The target is an N-acetyltransferase domain-containing protein from Gammaproteobacteria.

Target sequence: MAGLAPGPIDARRALTVIDAASAETAYDLHRQAMAPSAPGPWDETERRADFNQLLARVPSFLIEIDGAIAGYLQVLPRREVLHVVNIGLSATCRNRGHGTALMRWLQTQARSRDCGLHLKTYRGNRAALVFYQRCGFIESHRDARHRWLDWWP

Starting minibinder sequence: MLLAAFTSRADERVVTVEFTDPDGRDVVARFIRLDRDNRRFRLDISYNGGRPQRLRGRRVEEDRIEFYDGDRPVYYTEILRRGRDIDYFLYRLR

Predicted complex (target, then binder):
Amino acid sequence: MAGLAPGPIDARRALTVIDAASAETAYDLHRQAMAPSAPGPWDETERRADFNQLLARVPSFLIEIDGAIAGYLQVLPRREVLHVVNIGLSATCRNRGHGTALMRWLQTQARSRDCGLHLKTYRGNRAALVFYQRCGFIESHRDARHRWLDWWP
Amino acid sequence: MLLAAFTSRADERVVTVEFTDPDGRDVVARFIRLDRDNRRFRLDISYNGGRPQRLRGRRVEEDRIEFYDGDRPVYYTEILRRGRDIDYFLYRLR
């Protein structure tokens, strides 16, 4: 199925493609979003290498809000779902309704493709779980370290 | 039909997942890597506590493993490699 395209989400928010010039900025956003919930010390060398592999394999975007870089989004189209590999906002942009607006937009994208959304979060990340459940996601199962959640139109 | 997704480390040989499928059945699936080249696999899958079906698996593309009943593929996984972690997405073909 078709992946997400860059461009406006709404009047305030837009996606731009992460390229070589913006990869470092994207990594910093990833570190900011993920390191607080990581189940151990953040190994900079390993985490950076892992993130660079994801950039090469997964359609990846910066999120801009009012023209300023505010977060990142990585979404991989699968057969029956858009798999949200990563989504994160900068600390200053969190808890202001932007996450909800982005998720509602993603739900519209999934609906237009007759597919669902699918994602995971670390088992200990209660704030993310509460947020996704408020957006209508349902936990489908758990593995040793993660909760897996889906949303279906 | 997507049944489940799970994460394994690249050095884990056996991963067991338990879930309820879309038809409401309790599923226990064991995903077993049979070689270090990540080319041969086994899926042991059981429904509602029944006898496991043991399916030979073979990596057929960079991001796809197929599991066979005889010569017929009946399940497959898509893969996303995230460094030392590997995400698998298990589908049933029928």

All structures and effects described here come from computation, and none has been measured in an experiment.

Round 1 changes the binder's aspartate 85 to phenylalanine, and the variant is expected to fall short of the starting design in binding the target. Asp85, on strand 8, forms a salt bridge with the target's Arg145, which a bulky, uncharged ring cannot do. That may contribute, but the variant cannot be placed reliably on the target, so its contacts are unknown. The starting design remains the current lead.

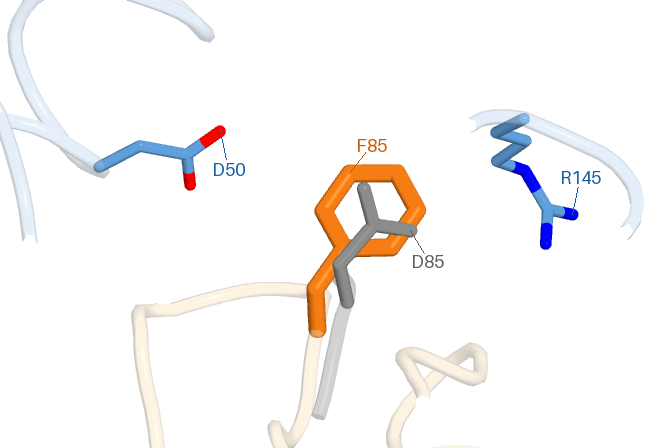
Aspartate 85 to phenylalanine, with the old side chain in gray, the new one in orange, and the target's Asp50 and Arg145 in blue. In every panel, a dashed line is a polar contact in that particular model; only those that persist from model to model count as bonds in the text.

Round 2 combines alanine 4 to valine with arginine 82 to glutamine. According to the structural model, the pair increases binding. On strand 1, Ala4 only grazes the target's His141, whereas the larger Val4 rests against it. On strand 7, Gln82 keeps the arginine's contact with the target's Leu54 without putting a positive charge beside the target's Lys120. The binder's Tyr91 also settles against the target's Arg79. Better packing and less repulsion are both plausible causes, though neither change is tested alone. Both are carried forward.

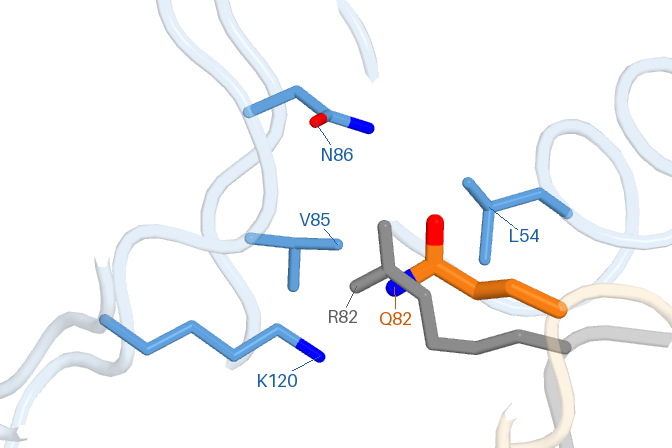
Arginine 82 to glutamine, with the target's Leu54, Val85, Asn86 and Lys120.

Round 3 changes alanine 5 to proline. In comparison to the current lead, this binder shows about the same predicted affinity. Ala5, on strand 1, makes a backbone hydrogen bond to the target's His141 and lies against its Trp148. Proline preserves both and adds packing with the target's His118 and His141. The ring seems to fit without offering a clear advantage, so alanine stays.

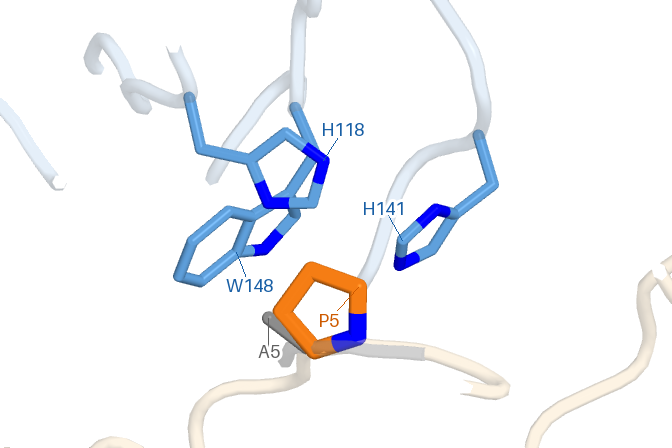
Alanine 5 to proline, with the target's His118, His141 and Trp148.

Round 4 changes glutamate 12 to aspartate, which on this prediction would make binding stronger. Glu12 sits in a binder loop and has no lasting contact with the target, while Asp12 forms a salt bridge with the target's Arg145. The charge is the same, so the likely explanation is geometry: a side chain one methylene shorter may hold its carboxylate in a better place. Asp12 joins the current lead.

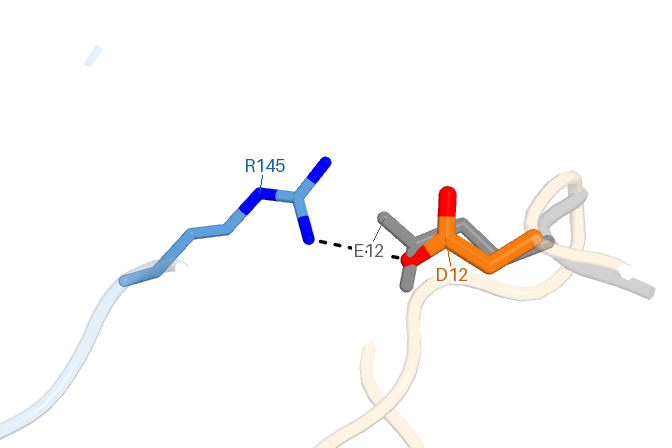
Glutamate 12 to aspartate, with the target's Arg145.

Round 5 pairs isoleucine 79 to serine with glutamine 82 to arginine. Given these strand 7 changes, the variant is expected to roughly equal the current lead. Either residue at 79 only brushes the target's Arg78. Arg82 trades glutamine's packing against the target's Leu54 for hydrogen bonds to its Asn86 and the backbone of its Val85, but again sits near its positive Lys120. Gains and costs may cancel, and the tie is a reason not to credit round 2 to glutamine alone. Neither change is kept.

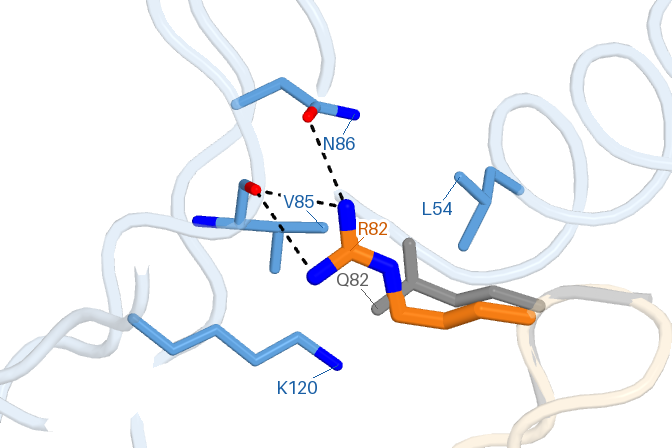
Glutamine 82 to arginine, with the target's Leu54, Val85, Asn86 and Lys120.

Round 6 combines arginine 9 to aspartate with leucine 80 to tyrosine, and in the model binding decreases sharply. The binder's loop residue Arg9 lies against the target's Arg145 despite their like charges. Leu80, on strand 7, nestles against the target's hydrophobic Leu54, Val58 and Val85. An acid at 9 looks attractive on charge alone, but it could sacrifice packing, and tyrosine may suit the leucine's site poorly. No dependable bound structure emerges to help separate these possibilities, and both changes are dropped.

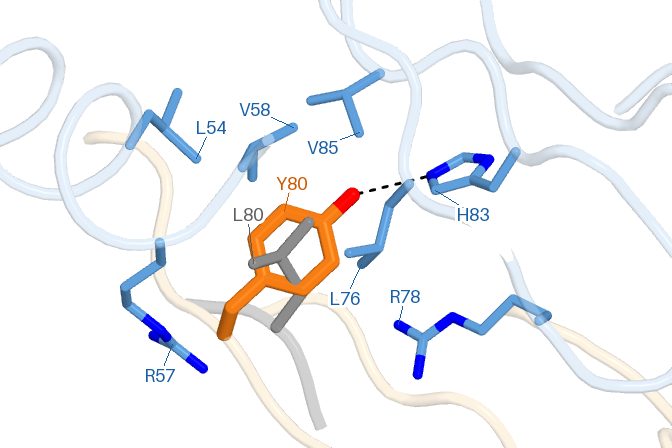
Leucine 80 to tyrosine, with target residues including Leu54, Val58, Leu76 and Val85.

Round 7 changes aspartate 85 to glycine, and the binder shows a loss of predicted affinity against the current lead. By now Asp85 only skims the target's Tyr122, and glycine makes no stable contact. Elsewhere, the binder's Met1 gains a backbone hydrogen bond to the target's Glu80 and the binder's Asp87 meets the target's Trp148, but Asp12 loses its salt bridge to the target's Arg145. Since phenylalanine also fares worse here, aspartate may help maintain the local shape or charge even without a salt bridge of its own. It stays.

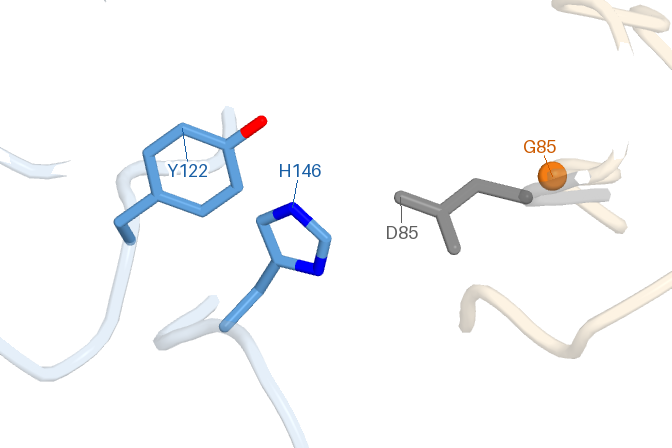
Aspartate 85 to glycine, with the target's Tyr122 and His146.

Round 8 changes alanine 29 to leucine, which is predicted to make binding stronger. Neither residue at this strand 3 position has a steady hold on the target, but the binder's Phe19 now leans on the target's His141, as it does in the starting design. The larger side chain may firm up the binder's own packing and so help position the interface. Leu29 is carried forward.

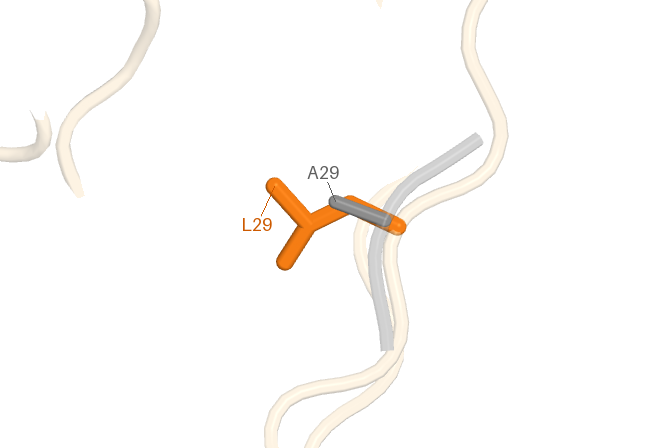
Alanine 29 to leucine, with no target residue near enough to draw.

Round 9 changes alanine 10 to proline, and the variant is expected to surpass the current lead. This loop position has no consistent target contact before or after, although the binder's Asp87 gains packing against the target's Lys120. Proline restricts the backbone and could steady the loop bearing Arg9 and Asp12, but the contacts do not establish that. Pro10 is kept.

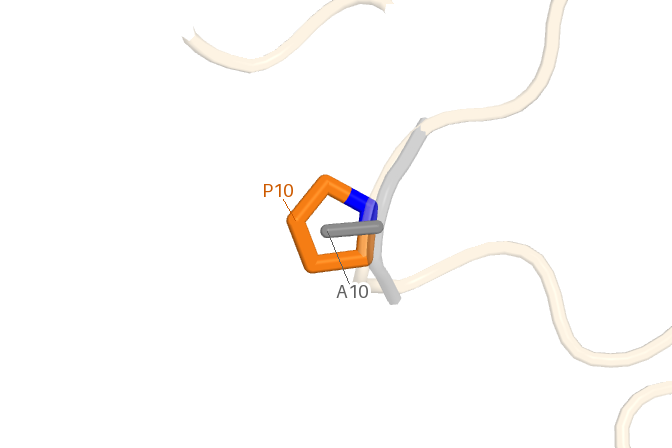
Alanine 10 to proline, with no target residue near enough to draw.

Round 10 pairs serine 8 to valine with proline 73 to valine. According to the model, they leave binding essentially unaffected. These positions, on strands 1 and 7, do not engage the target in either version. Hydrogen bonds appear elsewhere, from the binder's Thr7 to the target's His146 and, through the backbone, from the binder's Ile79 to the target's Arg78. They bring no clear benefit, and the current lead stands.

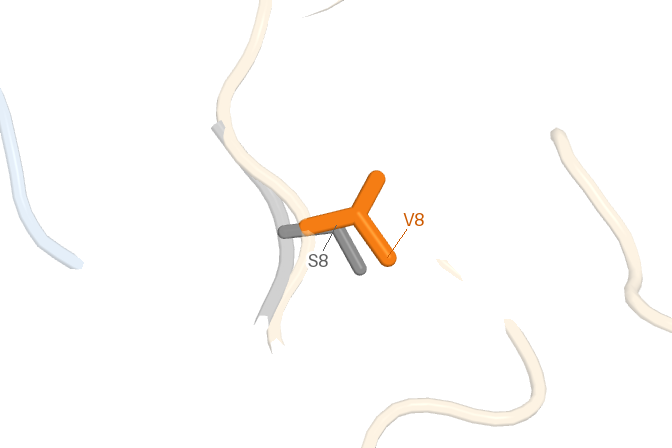
Serine 8 to valine, with no target residue near enough to draw.

Round 11 changes valine 17 to alanine. Compared with the current lead, this binder shows a large loss of predicted affinity. Val17, on strand 2, presses against the target's Asp143. Alanine loses that contact, and the binder's Phe19 also comes away from the target's His141. Valine's branched side chain probably both fills space at the interface and supports its neighbors, which would explain why so small a trim costs so much. Val17 stays.

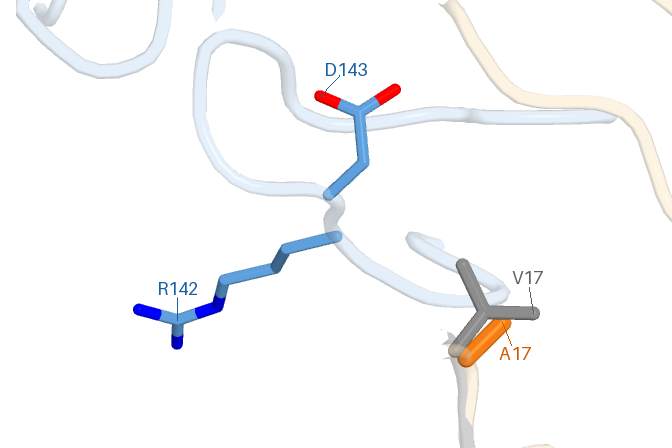
Valine 17 to alanine, with the target's Arg142 and Asp143.

Round 12 combines phenylalanine 6 to arginine with isoleucine 79 to proline, which on this prediction would make binding much weaker. Phe6, on strand 1, lightly touches the target's Asp143 and Trp148, whereas Arg6 brings a positive charge near its Arg145. Pro79 swaps a glancing contact with the target's Arg78 for a backbone hydrogen bond to its Arg57. The binder's Glu78 gains a backbone hydrogen bond to the target's Arg78, and the binder's Arg84 a salt bridge to the target's Glu46.

However, the target's Arg145 loses its packing with the binder's Arg9 and its salt bridge with Asp12, and the binder's Tyr76 loses its hydrogen bond to the target's Arg79. Charge repulsion, a strand distorted by proline, or both could be responsible. Neither change is kept.

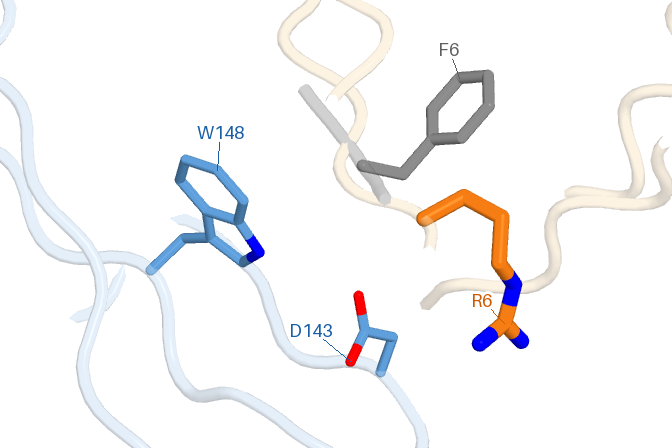
Phenylalanine 6 to arginine, with the target's Asp143 and Trp148.

Round 13 changes glutamate 62 to aspartate, and the variant is expected to bind about as well as the current lead. Glu62, in a loop, only just reaches the target's Arg57, and the shorter aspartate has no persistent contact. So faint an interaction apparently contributes little. Glu62 remains.

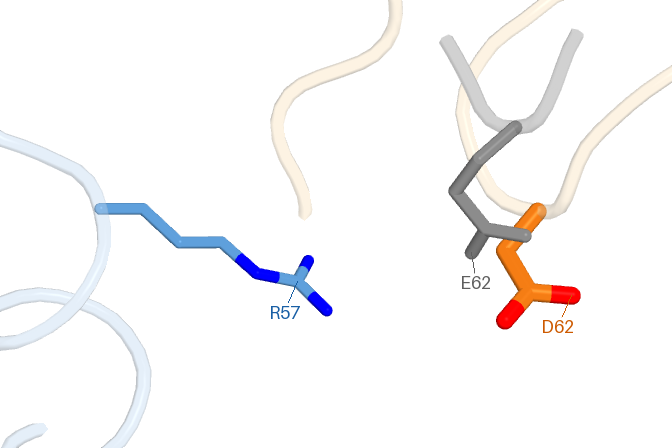
Glutamate 62 to aspartate, with the target's Arg57.

Round 14 changes arginine 25 to asparagine, which leaves modelled binding about the same. Neither side chain at this strand 3 position holds a contact with the target, so there is presumably little to gain or lose by removing the charge. The change is not adopted.

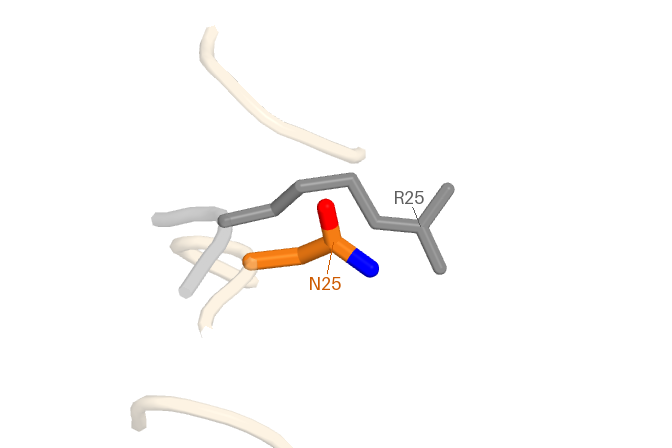
Arginine 25 to asparagine, with no target residue near enough to draw.

Round 15 pairs leucine 80 to tyrosine with aspartate 87 to proline. Relative to the current lead, the binder shows a steep loss of predicted affinity. Leu80 sits against the target's Val85, while Tyr80 meets its Leu76 and Arg78 instead. On strand 8, Asp87 both packs and forms a salt bridge with the target's Lys120, whereas Pro87 merely grazes its Trp148. The binder's Thr7 also loses its hydrogen bond to that lysine, now resting against it and bonding to the target's Asp143 and His146. Depriving Lys120 of these polar partners is probably costly, but the tyrosine may hurt too. Both changes are discarded.

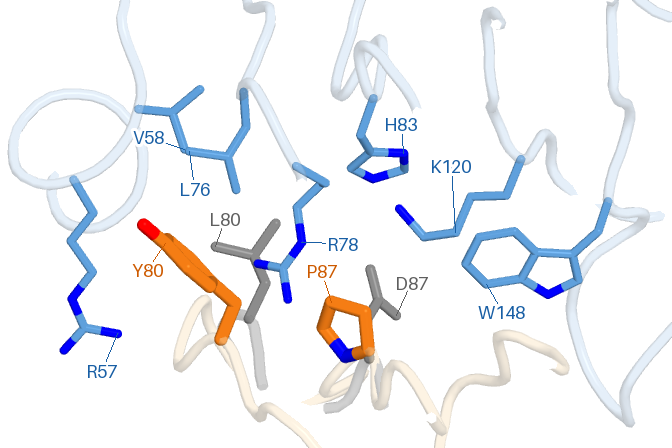
Leucine 80 to tyrosine and aspartate 87 to proline, with target residues including Leu76, Arg78, Lys120 and Trp148.

Round 16 changes glutamate 62 to arginine, which on this prediction would make binding no different to speak of. A marginal contact with the target's Arg57 gives way to a like charge beside it. With aspartate and arginine both tolerated, this loop position is probably peripheral enough for water to screen the charges. The current lead is unchanged.

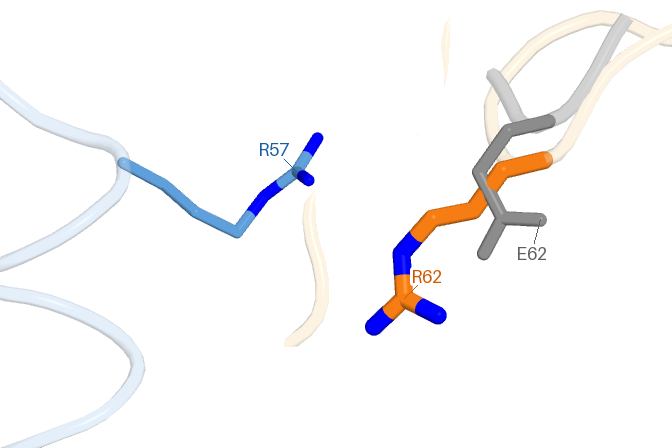
Glutamate 62 to arginine, with the target's Arg57.

Round 17 changes leucine 80 to phenylalanine, and the variant is expected to fall far short of the current lead. Leucine contacts the target's Val85, and the ring also reaches its Leu54, Val58, Leu76 and His83. The binder's Arg81 adds a backbone hydrogen bond to the target's Arg57, and the binder's Asp85 a salt bridge to the target's Lys120. These added contacts do not explain the loss. An aromatic ring may be too bulky or rigid for the site, which would also fit both tyrosine variants, although only this round isolates the position. Leu80 stays.

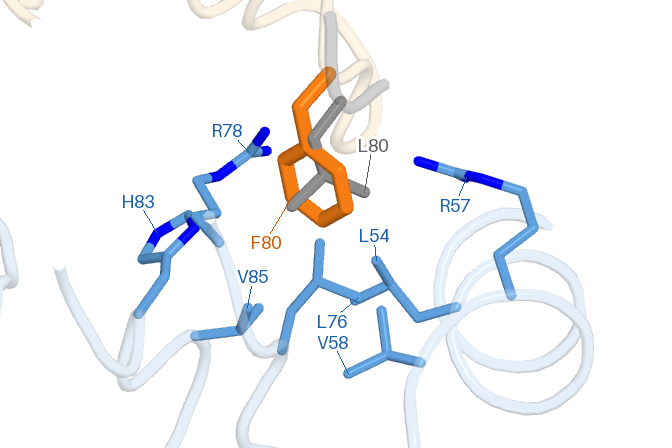
Leucine 80 to phenylalanine, with target residues including Leu54, Val58, Leu76, His83 and Val85.

The best design overall is the lead from round 9, which has a confidently modelled interface and is predicted to bind far better than the start. It carries alanine 4 to valine, alanine 10 to proline, glutamate 12 to aspartate, alanine 29 to leucine and arginine 82 to glutamine.

Final sequence: MLLVAFTSRPDDRVVTVEFTDPDGRDVVLRFIRLDRDNRRFRLDISYNGGRPQRLRGRRVEEDRIEFYDGDRPVYYTEILRQGRDIDYFLYRLR

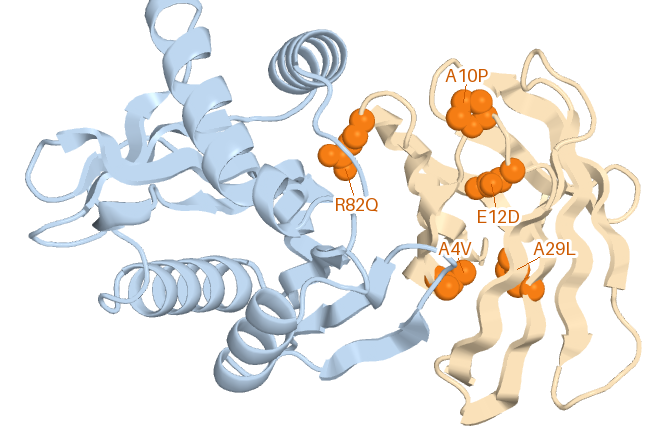
The final complex, with the target in pale blue, the binder in pale orange and the side chains that differ from the start as orange spheres.

For this target, the predictions favor well-placed acids opposite its basic residues: binder Asp12, Glu78 and Asp87 facing target Arg145, Arg78 and Lys120, respectively. Binder strand 1 supplies backbone hydrogen bonds from positions 2, 5 and 7 to the target's Glu80, His141 and Asp143, with alanine or proline acceptable at 5 and Thr7 also bonding to the target's Lys120.

For packing, they favor binder Val4 and Phe19 at the target's His141, Val17 at its Asp143, Leu80 at its Val85 and Gln82 at its Leu54. The binder's aromatic Phe89 covers the target's Arg78, His83 and His118, and binder Tyr76 and Tyr91 meet the target's Arg79, though these, like Glu78, Thr7 and Phe19, are never varied. Away from the interface, Pro10 and Leu29 appear to help indirectly, while positions 25 and 62 tolerate the changes tried.

In the binder, the predictions argue against an aromatic ring at 80, trimming Val17 and replacing Asp85. With less certainty, because they occur only in pairs, they also argue against arginine at 6, aspartate at 9 and proline at 79 or 87.